Scientist: The target is a response regulator receiver domain-containing protein from Nitrosospira sp. Nl5.

Target sequence: MDNDIPMLHILLAEDNPADVLLVREALNEAHIACNLHVMKDGEQVIQFIESLDADPAAPPLDMLLLDMHLPKRDGEEILNRLRSTEHYSQTPVIVMTASEAPRDYDDKKHITHYFRKPSSLSDYMQLGAIVREIAGNNCASSSRMGSAA

Starting minibinder: HRDRLKRRLDRFFTQLKLLKQLIERLIERYRSSKDFDQARKKIKRQLKKLEEIFEYLLAEIEEEIERERQ

A model of the two together, with the target as the first chain:
Amino acid sequence: MDNDIPMLHILLAEDNPADVLLVREALNEAHIACNLHVMKDGEQVIQFIESLDADPAAPPLDMLLLDMHLPKRDGEEILNRLRSTEHYSQTPVIVMTASEAPRDYDDKKHITHYFRKPSSLSDYMQLGAIVREIAGNNCASSSRMGSAA
Amino acid sequence: HRDRLKRRLDRFFTQLKLLKQLIERLIERYRSSKDFDQARKKIKRQLKKLEEIFEYLLAEIEEEIERERQ
């Protein structure tokens, strides 16, 4: 079996199906074995995060790929909720948006990486390499926190 | 209003360009594959997903056009 990266649990908060397909392709191109949980509005995202945090048998949430412009609850609300959880406060976040990043969220350390949605496929596929690098660093952290679980 | 419409249209055109490039990538994979049956199955699955996305984008365009008429 493949031993490069363990099976990841990635949450994708994105309501645009073209971007969902492009993210899937970027992960496939980078050979990332993952369960990709797609949520199309911010309320679904927050409910999912809260249900996982309340469940002592829940798997890790290894990464959040977050479009800041979701319906119902915005990306800032999602980030604040994620960071206030007991178990996922350190989950890496890649913000994906067509817009310029607000400058102040980098200072608060809510965001691991900012990915402005590009206009070329080759640049979009760079998301896969970014995910692989971040997941590698996070796996090392999980090993110190009892990665056998 | 006009700036919002322009931004939505620019995003849709960017998404169409990205999907076109993905289609070209899929065609190249098919041309370079030695297992044509496996390549055809993968392409069929991707084309079904692309059909759903094109229907979504068309619906967004129709909704924007209808809003412009009102």
């Amino acid at each position: 079996m493949d031993n490069d990266i363990p099976m990841l649990h990635i949450l994708l908060a994105e309501d645009n199906p073209a971007d969902v397909l492009l993210v899937r392709e970027a992960l496939n191109e980078a050979h990332i074995a993952c369960n990709l949980h797609v949520m199309k509005d911010g309320e679904q995202v927050i409910q999912f995060i809260e249900s996982l945090d309340a469940d002592p048998a829940a798997p890790p949430l290894d990464m959040l790929l977050l479009d800041m412009h979701l319906p119902k609850r915005d990306g800032e609300e999602i980030l604040n909720r994620l960071r206030s959880t007991e178990h996922y406060s350190q989950t890496p976040v890649i913000v994906m948006t067509a817009s310029e990043a607000p400058r102040d969220y980098d200072d608060k350390k809510h965001i691991t990486h900012y990915f402005r949605k590009p206009s070329s496929l080759s640049d979009y596929m760079q998301l896969g390499a970014i995910v692989r690098e971040i997941a590698g660093n996070n796996c090392a952290s999980s090993s110190r926190m009892g990665s056998a679980a | 209003h006009r700036d919002r419409l322009k931004r939505r249209l620019d995003r849709f055109f960017t998404q169409l360009k990205l999907l076109k490039q993905l289609i070209e990538r899929l065609i190249e994979r098919y041309r370079s594959s030695k297992d044509f049956d496996q390549a055809r199955k993968k392409i069929k699955r991707q084309l079904k997903k692309l059909e759903e996305i094109f229907e979504y984008l068309l619906a967004e365009i129709e909704e924007e056009i209808e809003r412009e008429r009102q």

Colleague: Every structure and binding outcome here comes from computation, not experiment.

Scientist: The first candidate is Q46K/Y56W, in the binder's second helix. Q46 grazes target L21, and Y56 rests on target P17. Does it or the starting design bind more strongly?

Colleague: The candidate is predicted to be stronger and becomes the incumbent. K46 forms a salt bridge with target E25, while W56 covers target N16 as well as P17. The complementary charge, the broader ring or both could be responsible.

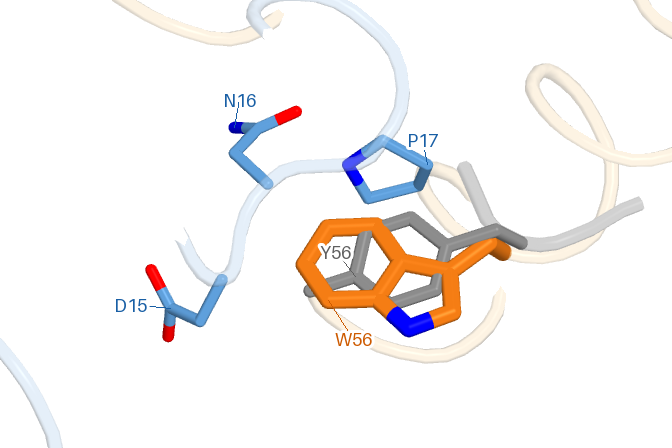
Y56W beside target D15, N16 and P17, with the old side chain gray, the new one orange and target residues blue. Throughout, dashed lines are the polar contacts of just the one model drawn; the text goes by what most predictions agree on, which may be fewer bonds.

Scientist: In the first helix, binder K17 hydrogen-bonds to the backbone of target S119. Would K17Y help or hurt?

Colleague: Neither, really, in the prediction, so the incumbent stays. Tyrosine only brushes S119, which suggests the hydrogen bond is dispensable.

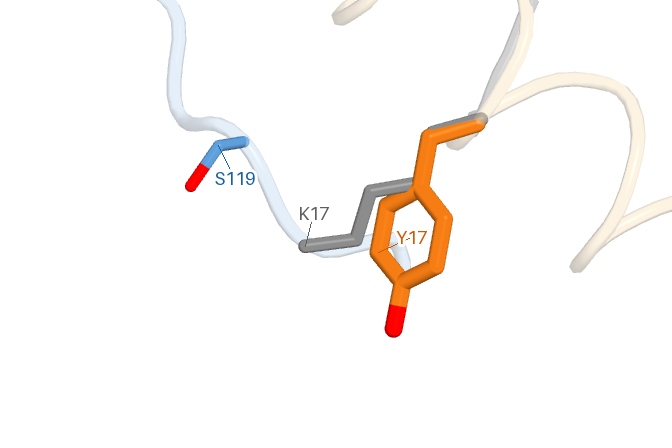
K17Y beside target S119.

Scientist: Binder Q15 hydrogen-bonds to target N16 and D19, and binder R29 pairs with target E25 and E29. Is binding up, down or flat after Q15N/R29E?

Colleague: Flat, as modelled, and neither swap is kept. N15 lies against target A18, while the new glutamate finds no steady partner. Contacts gained elsewhere may offset the losses.

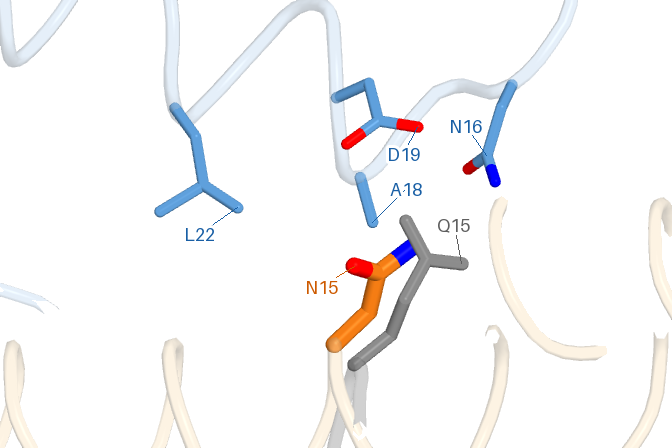
Q15N with target N16, A18, D19 and L22.

Scientist: Binder T14 leans on target S119, and Q15 has those same hydrogen bonds. Is binding preserved with T14K/Q15N?

Colleague: Preserved and improved, by prediction, so both carry forward. K14 still meets S119 and hydrogen-bonds to the backbone of target K117. N15 bonds to target N16 and touches A18. Lysine's reach may help, though neither swap is tested alone.

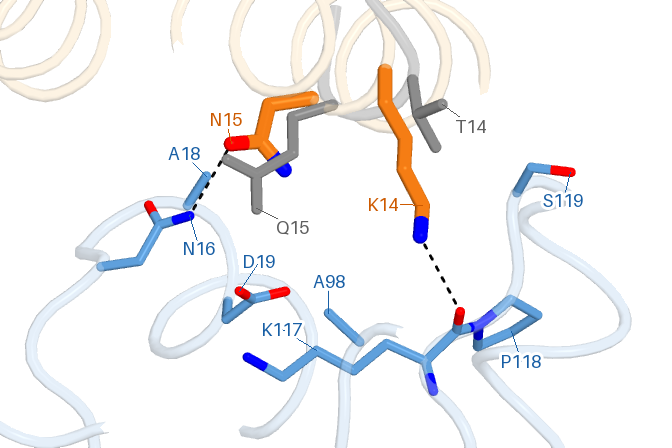
T14K/Q15N with target N16, A18, D19, A98, K117, P118 and S119.

Scientist: Binder L19 skims target A18 and L21, while R25 pairs with target E29 and lies against L121. How does L19Q/R25M change binding?

Colleague: It sharply erodes predicted binding, and the incumbent stands. No reliable bound arrangement emerges, so I can only suspect the lost charge pair or the added polarity beside a hydrophobic patch.

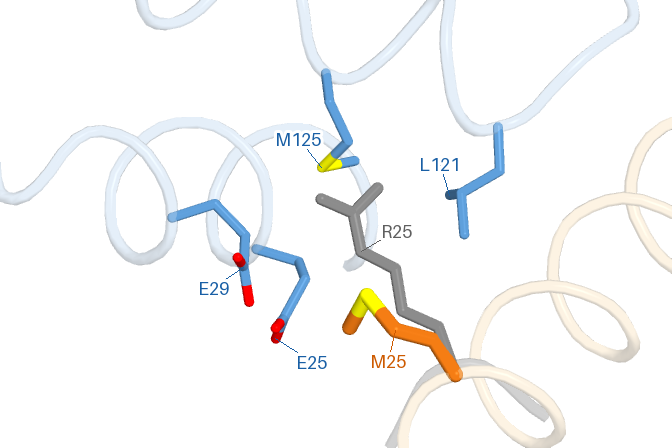
R25M with target E25, E29, L121 and M125.

Scientist: Binder L22 sits against target L21, E25 and L121. Would L22P hurt how the binder sticks?

Colleague: Yes, it's predicted to hurt badly and is dropped. The binder's placement becomes uncertain. Proline lacks the backbone amide hydrogen a helix needs, so it probably distorts the first helix while also removing leucine's packing.

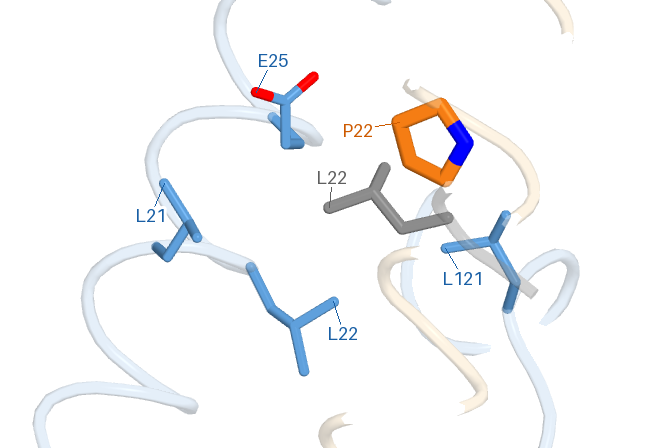
Binder L22P with target L21, L22, E25 and L121.

Scientist: Binder K46 pairs with target E25, and I53 nestles against target P17, A18 and L21. How does K46P/I53R rank against the incumbent?

Colleague: The incumbent is expected to bind far more strongly and stays. The candidate has no dependable docking position. Proline may disrupt the second helix, and arginine brings bulk and charge to a nonpolar patch.

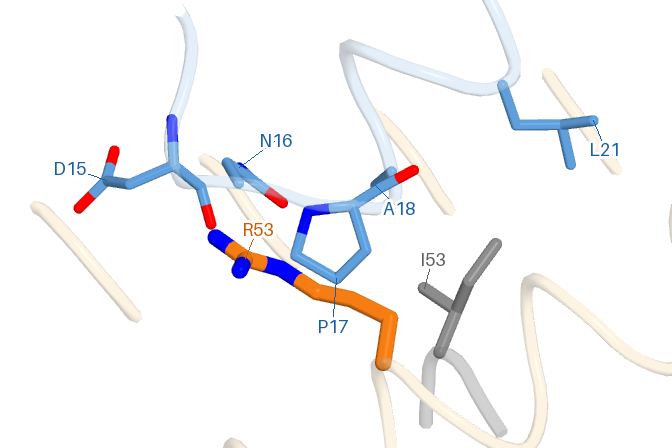
I53R, overlaid on the incumbent's pose, with target D15, N16, P17, A18 and L21.

Scientist: Binder L18 fits among target L22, S119, S120 and Y124. Binder R11 grazes target N16, while K34 in the binder's loop and I65 in its second helix have no steady contact. Would R11M/L18A/K34P/I65E help or hurt?

Colleague: Hurt, severely, according to the prediction, so it is discarded. There is no trustworthy complex to inspect. Alanine may underfill the space leucine occupies, but four swaps leave the cause open.

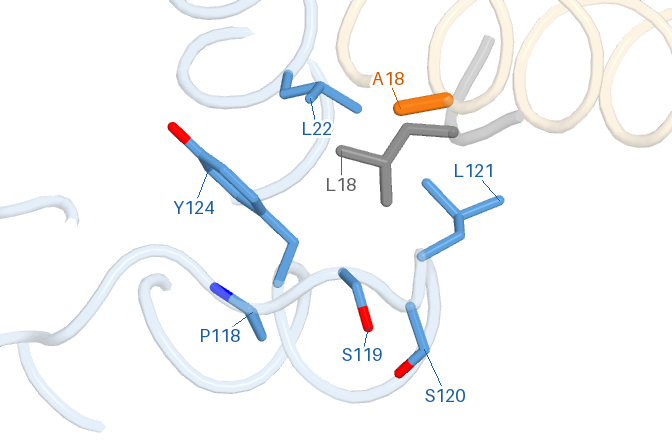
L18A with target L22, P118, S119, S120, L121 and Y124.

Scientist: R11M/L18A/Q38K/E64L replaces the same two interface residues, plus two on the second helix with no steady target contact. Up, down or flat?

Colleague: Far down, as computed, again without a convincing placement, and the incumbent holds. The shared R11M/L18A now looks suspect, especially L18A, since that leucine is much more closely engaged.

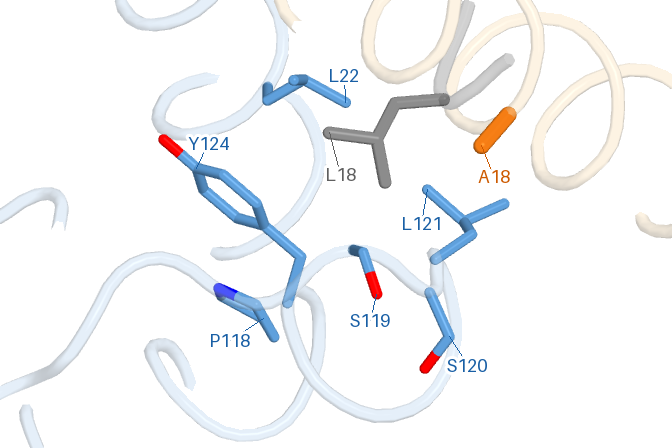
L18A, overlaid on the incumbent's pose, with target L22, P118, S119, S120, L121 and Y124.

Scientist: Binder Q21 hydrogen-bonds to target L121's backbone, and binder L22 meets target L21, E25 and L121. R29 pairs with target E29, and W56 covers target D15, N16 and P17. Is binding preserved with Q21I/L22S/R29A/W56Y?

Colleague: No, predicted binding is greatly reduced, and nothing is kept. The bound geometry is unresolved. Small, polar serine seems a poor substitute for leucine, but the other swaps also remove a hydrogen-bonding group, a charge and some ring surface.

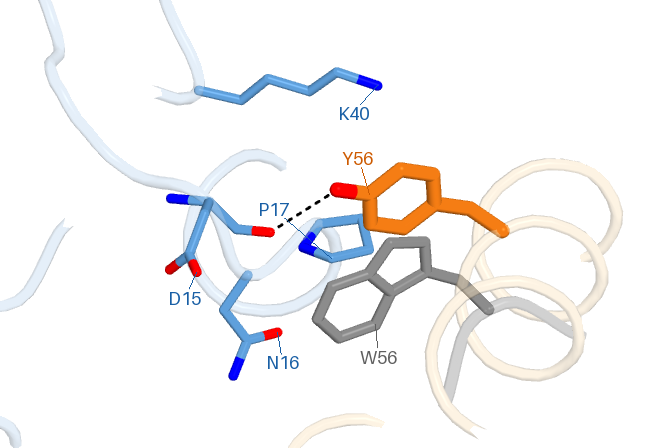
W56Y with target D15, N16, P17 and K40.

Scientist: Binder I23, on the first helix, makes no lasting target contact. What does I23R do?

Colleague: It boosts predicted binding and joins the incumbent. R23 also stays off the target, but binder N15 gains a hydrogen bond to target D19, and binder L19 and L50 regain target A18 and L21, respectively. W56 loses target D15. The effect looks indirect, perhaps a shift in how the helices sit.

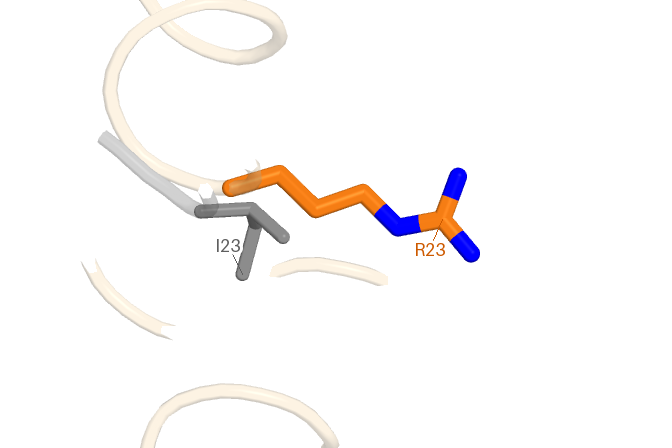
I23R, with no target residue close enough to draw.

Scientist: Binder R11 now forms salt bridges with target E14 and D67, touches N16 and sits near the target's positive K117. Would R11G hurt?

Colleague: No, the prediction shows no real effect, and R11 stays. Glycine loses those contacts. Perhaps the salt bridges barely repay the cost of shedding water and approaching a like charge.

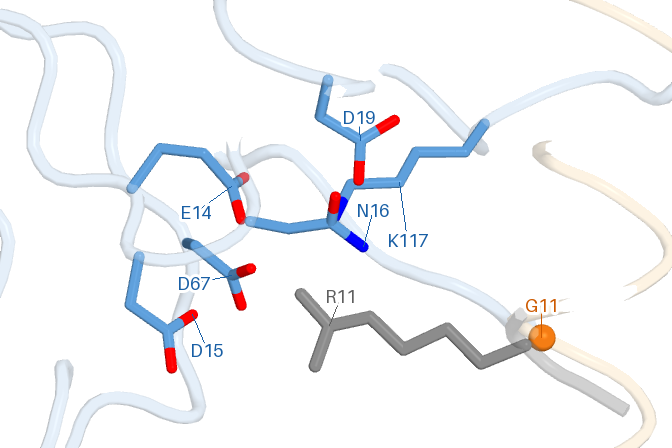
R11G with target E14, D15, N16, D19, D67 and K117.

Scientist: Binder E68, near the end of the second helix, has no steady target partner. Which binds more strongly, E68L or the incumbent?

Colleague: E68L appears stronger in the prediction and takes over. Leucine has no steady partner either, so the contacts don't explain the gain.

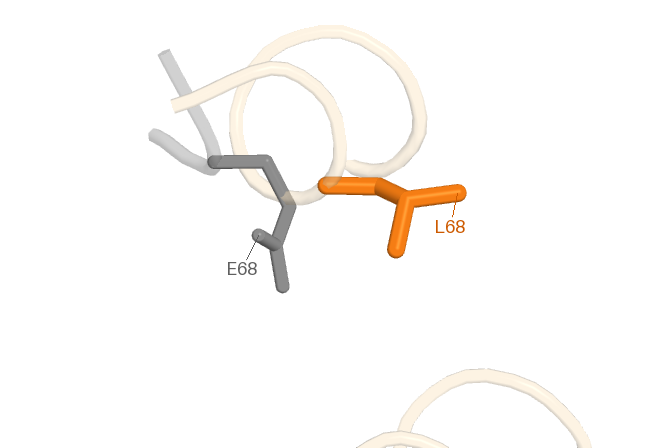
E68L, with no target residue near enough to show.

Scientist: Binder I53 still rests on target P17, A18 and L21. Would I53Y help or hurt?

Colleague: Hurt a great deal, as modelled, so isoleucine remains. Tyrosine keeps those neighbours and even hydrogen-bonds to A18's backbone, but binder N15 loses its bond to target D19, and binder L22 loses target L21. The larger ring may nudge the first helix out of place.

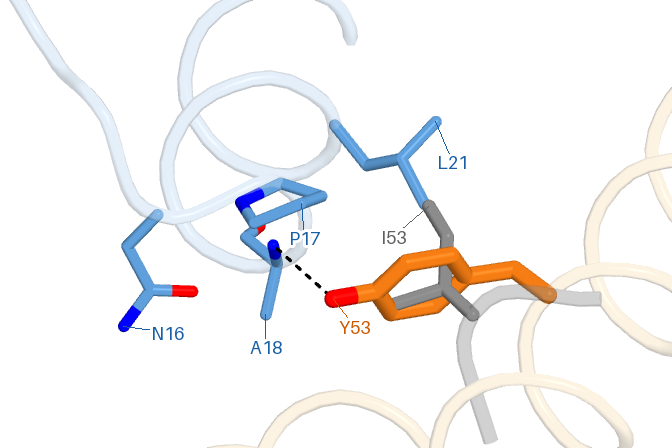
I53Y with target N16, P17, A18 and L21.

Scientist: Binder L18 contacts target L22, S119, S120 and Y124. The binder's loop residues F36 and D37 lack steady contacts, and its K49 brushes target L21. Up, down or flat after L18V/F36G/D37S/K49D?

Colleague: Up, by prediction, and all four are kept. V18 retains leucine's partners and adds target L121, though binder L22 loses target L21. The loop stays clear, and D49 still only brushes L21. Valine may supply enough nonpolar bulk where alanine seems too small, but the other swaps could account for the gain.

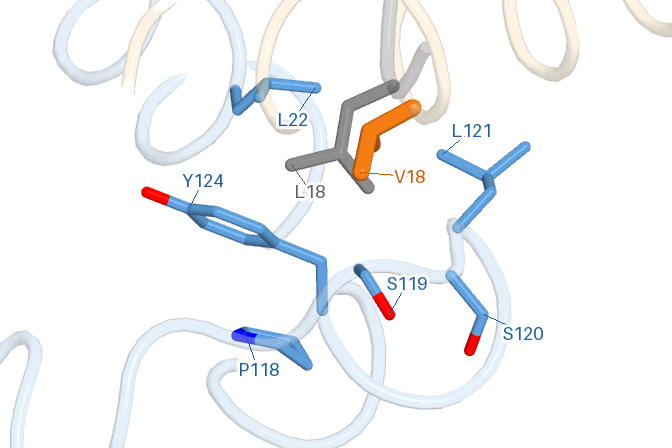
L18V with target L22, P118, S119, S120, L121 and Y124.

Scientist: Binder R11 now pairs with target E14, D19 and D67, and R29 with target E29. Does binding survive R11G/R29E?

Colleague: Yes, predicted binding is essentially preserved, and the incumbent stays. Neither new residue holds on to the target, but binder R25 picks up a salt bridge with target E25, which may compensate.

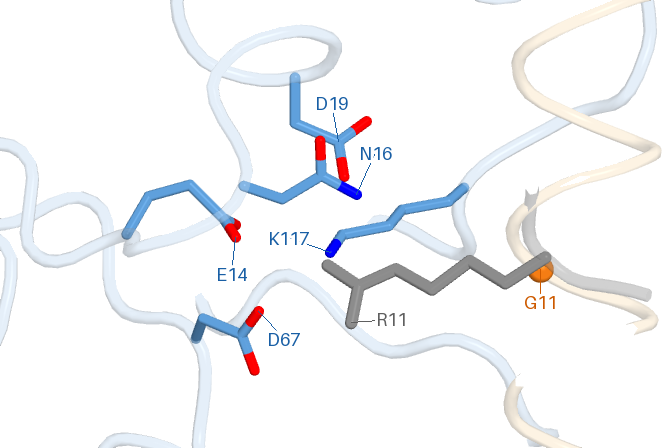
R11G with target E14, N16, D19, D67 and K117.

Scientist: Binder R11 has those same partners, and K17 now just skims target S119. How does R11M/K17S change binding?

Colleague: It leaves predicted binding as is and isn't adopted. M11 grazes target N16, while binder S17 and Q21 hydrogen-bond to target S119's backbone. Tolerance of R11M here points further toward L18A as the cause of those earlier losses.

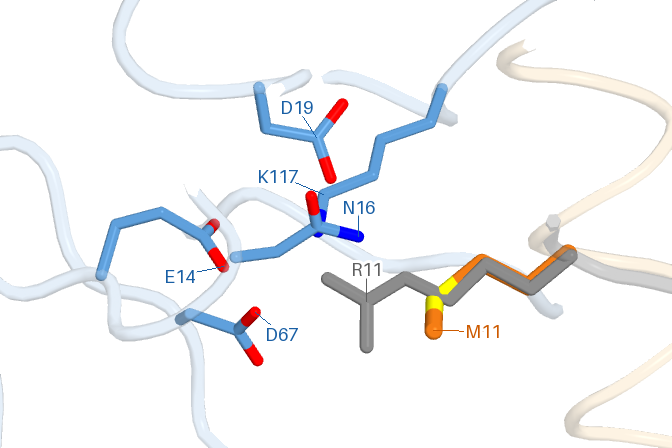
R11M with target E14, N16, D19, D67 and K117.

Scientist: Binder N15 hydrogen-bonds to target N16 and D19 and touches A18, while R25 lies along target L121. Would N15M/R25K hurt?

Colleague: Yes, it's predicted to hurt, so the incumbent stands. K25 keeps L121 and pairs with target E29. M15 settles against target A18 and L22 without asparagine's hydrogen bonds, and binder R11 loses target D67. Losing the amide at 15 is a plausible cause, though it isn't isolated.

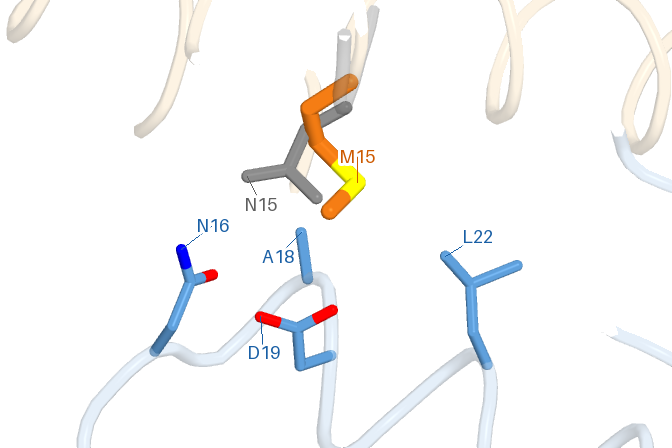
N15M with target N16, A18, D19 and L22.

Scientist: Which design is best overall?

Colleague: The one carrying T14K/Q15N/L18V/I23R/F36G/D37S/Q46K/K49D/Y56W/E68L. It is predicted to bind far better than the start, with a confidently modelled interface.

Final sequence: HRDRLKRRLDRFFKNLKVLKQLRERLIERYRSSKDGSQARKKIKRKLKDLEEIFEWLLAEIEEEIERLRQ

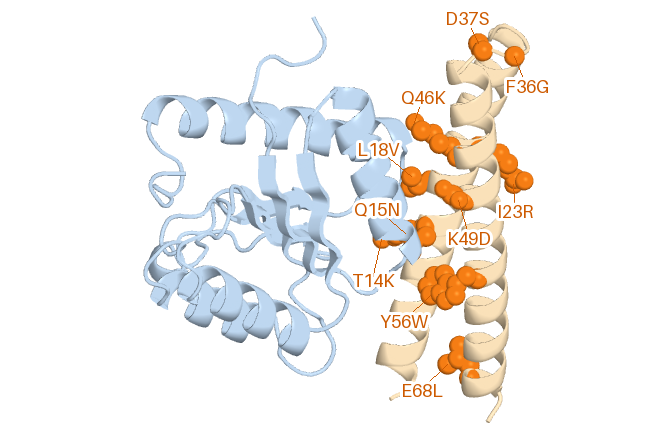
The final complex, with the target pale blue, the binder pale orange and side chains that differ from the start as orange spheres.

Scientist: What does this target want from a binder?

Colleague: The predictions favor a core of medium-sized nonpolar side chains: binder V18 among target L22, L121 and Y124, binder L22 against target L121, L50 on target L21, and I53 over target P17, A18 and L21. Beside them, the broad ring of W56 covers target N16 and P17.

Around that core, they favor amides, with binder N15 bonding to target N16 and D19 and Q21 to target L121's backbone. Positive residues at binder 25, 29 and 46 suit the target's acidic E25 and E29, although R29 appears replaceable, as do binder R11 and K17. Positions off the interface, such as binder 23 and 68, can matter too.

They argue against proline in the contacting helices and bulky residues at binder 53. Less certainly, since those swaps come in groups, they disfavor alanine at 18, polar residues at 19 or 22, and methionine at 15 or 25.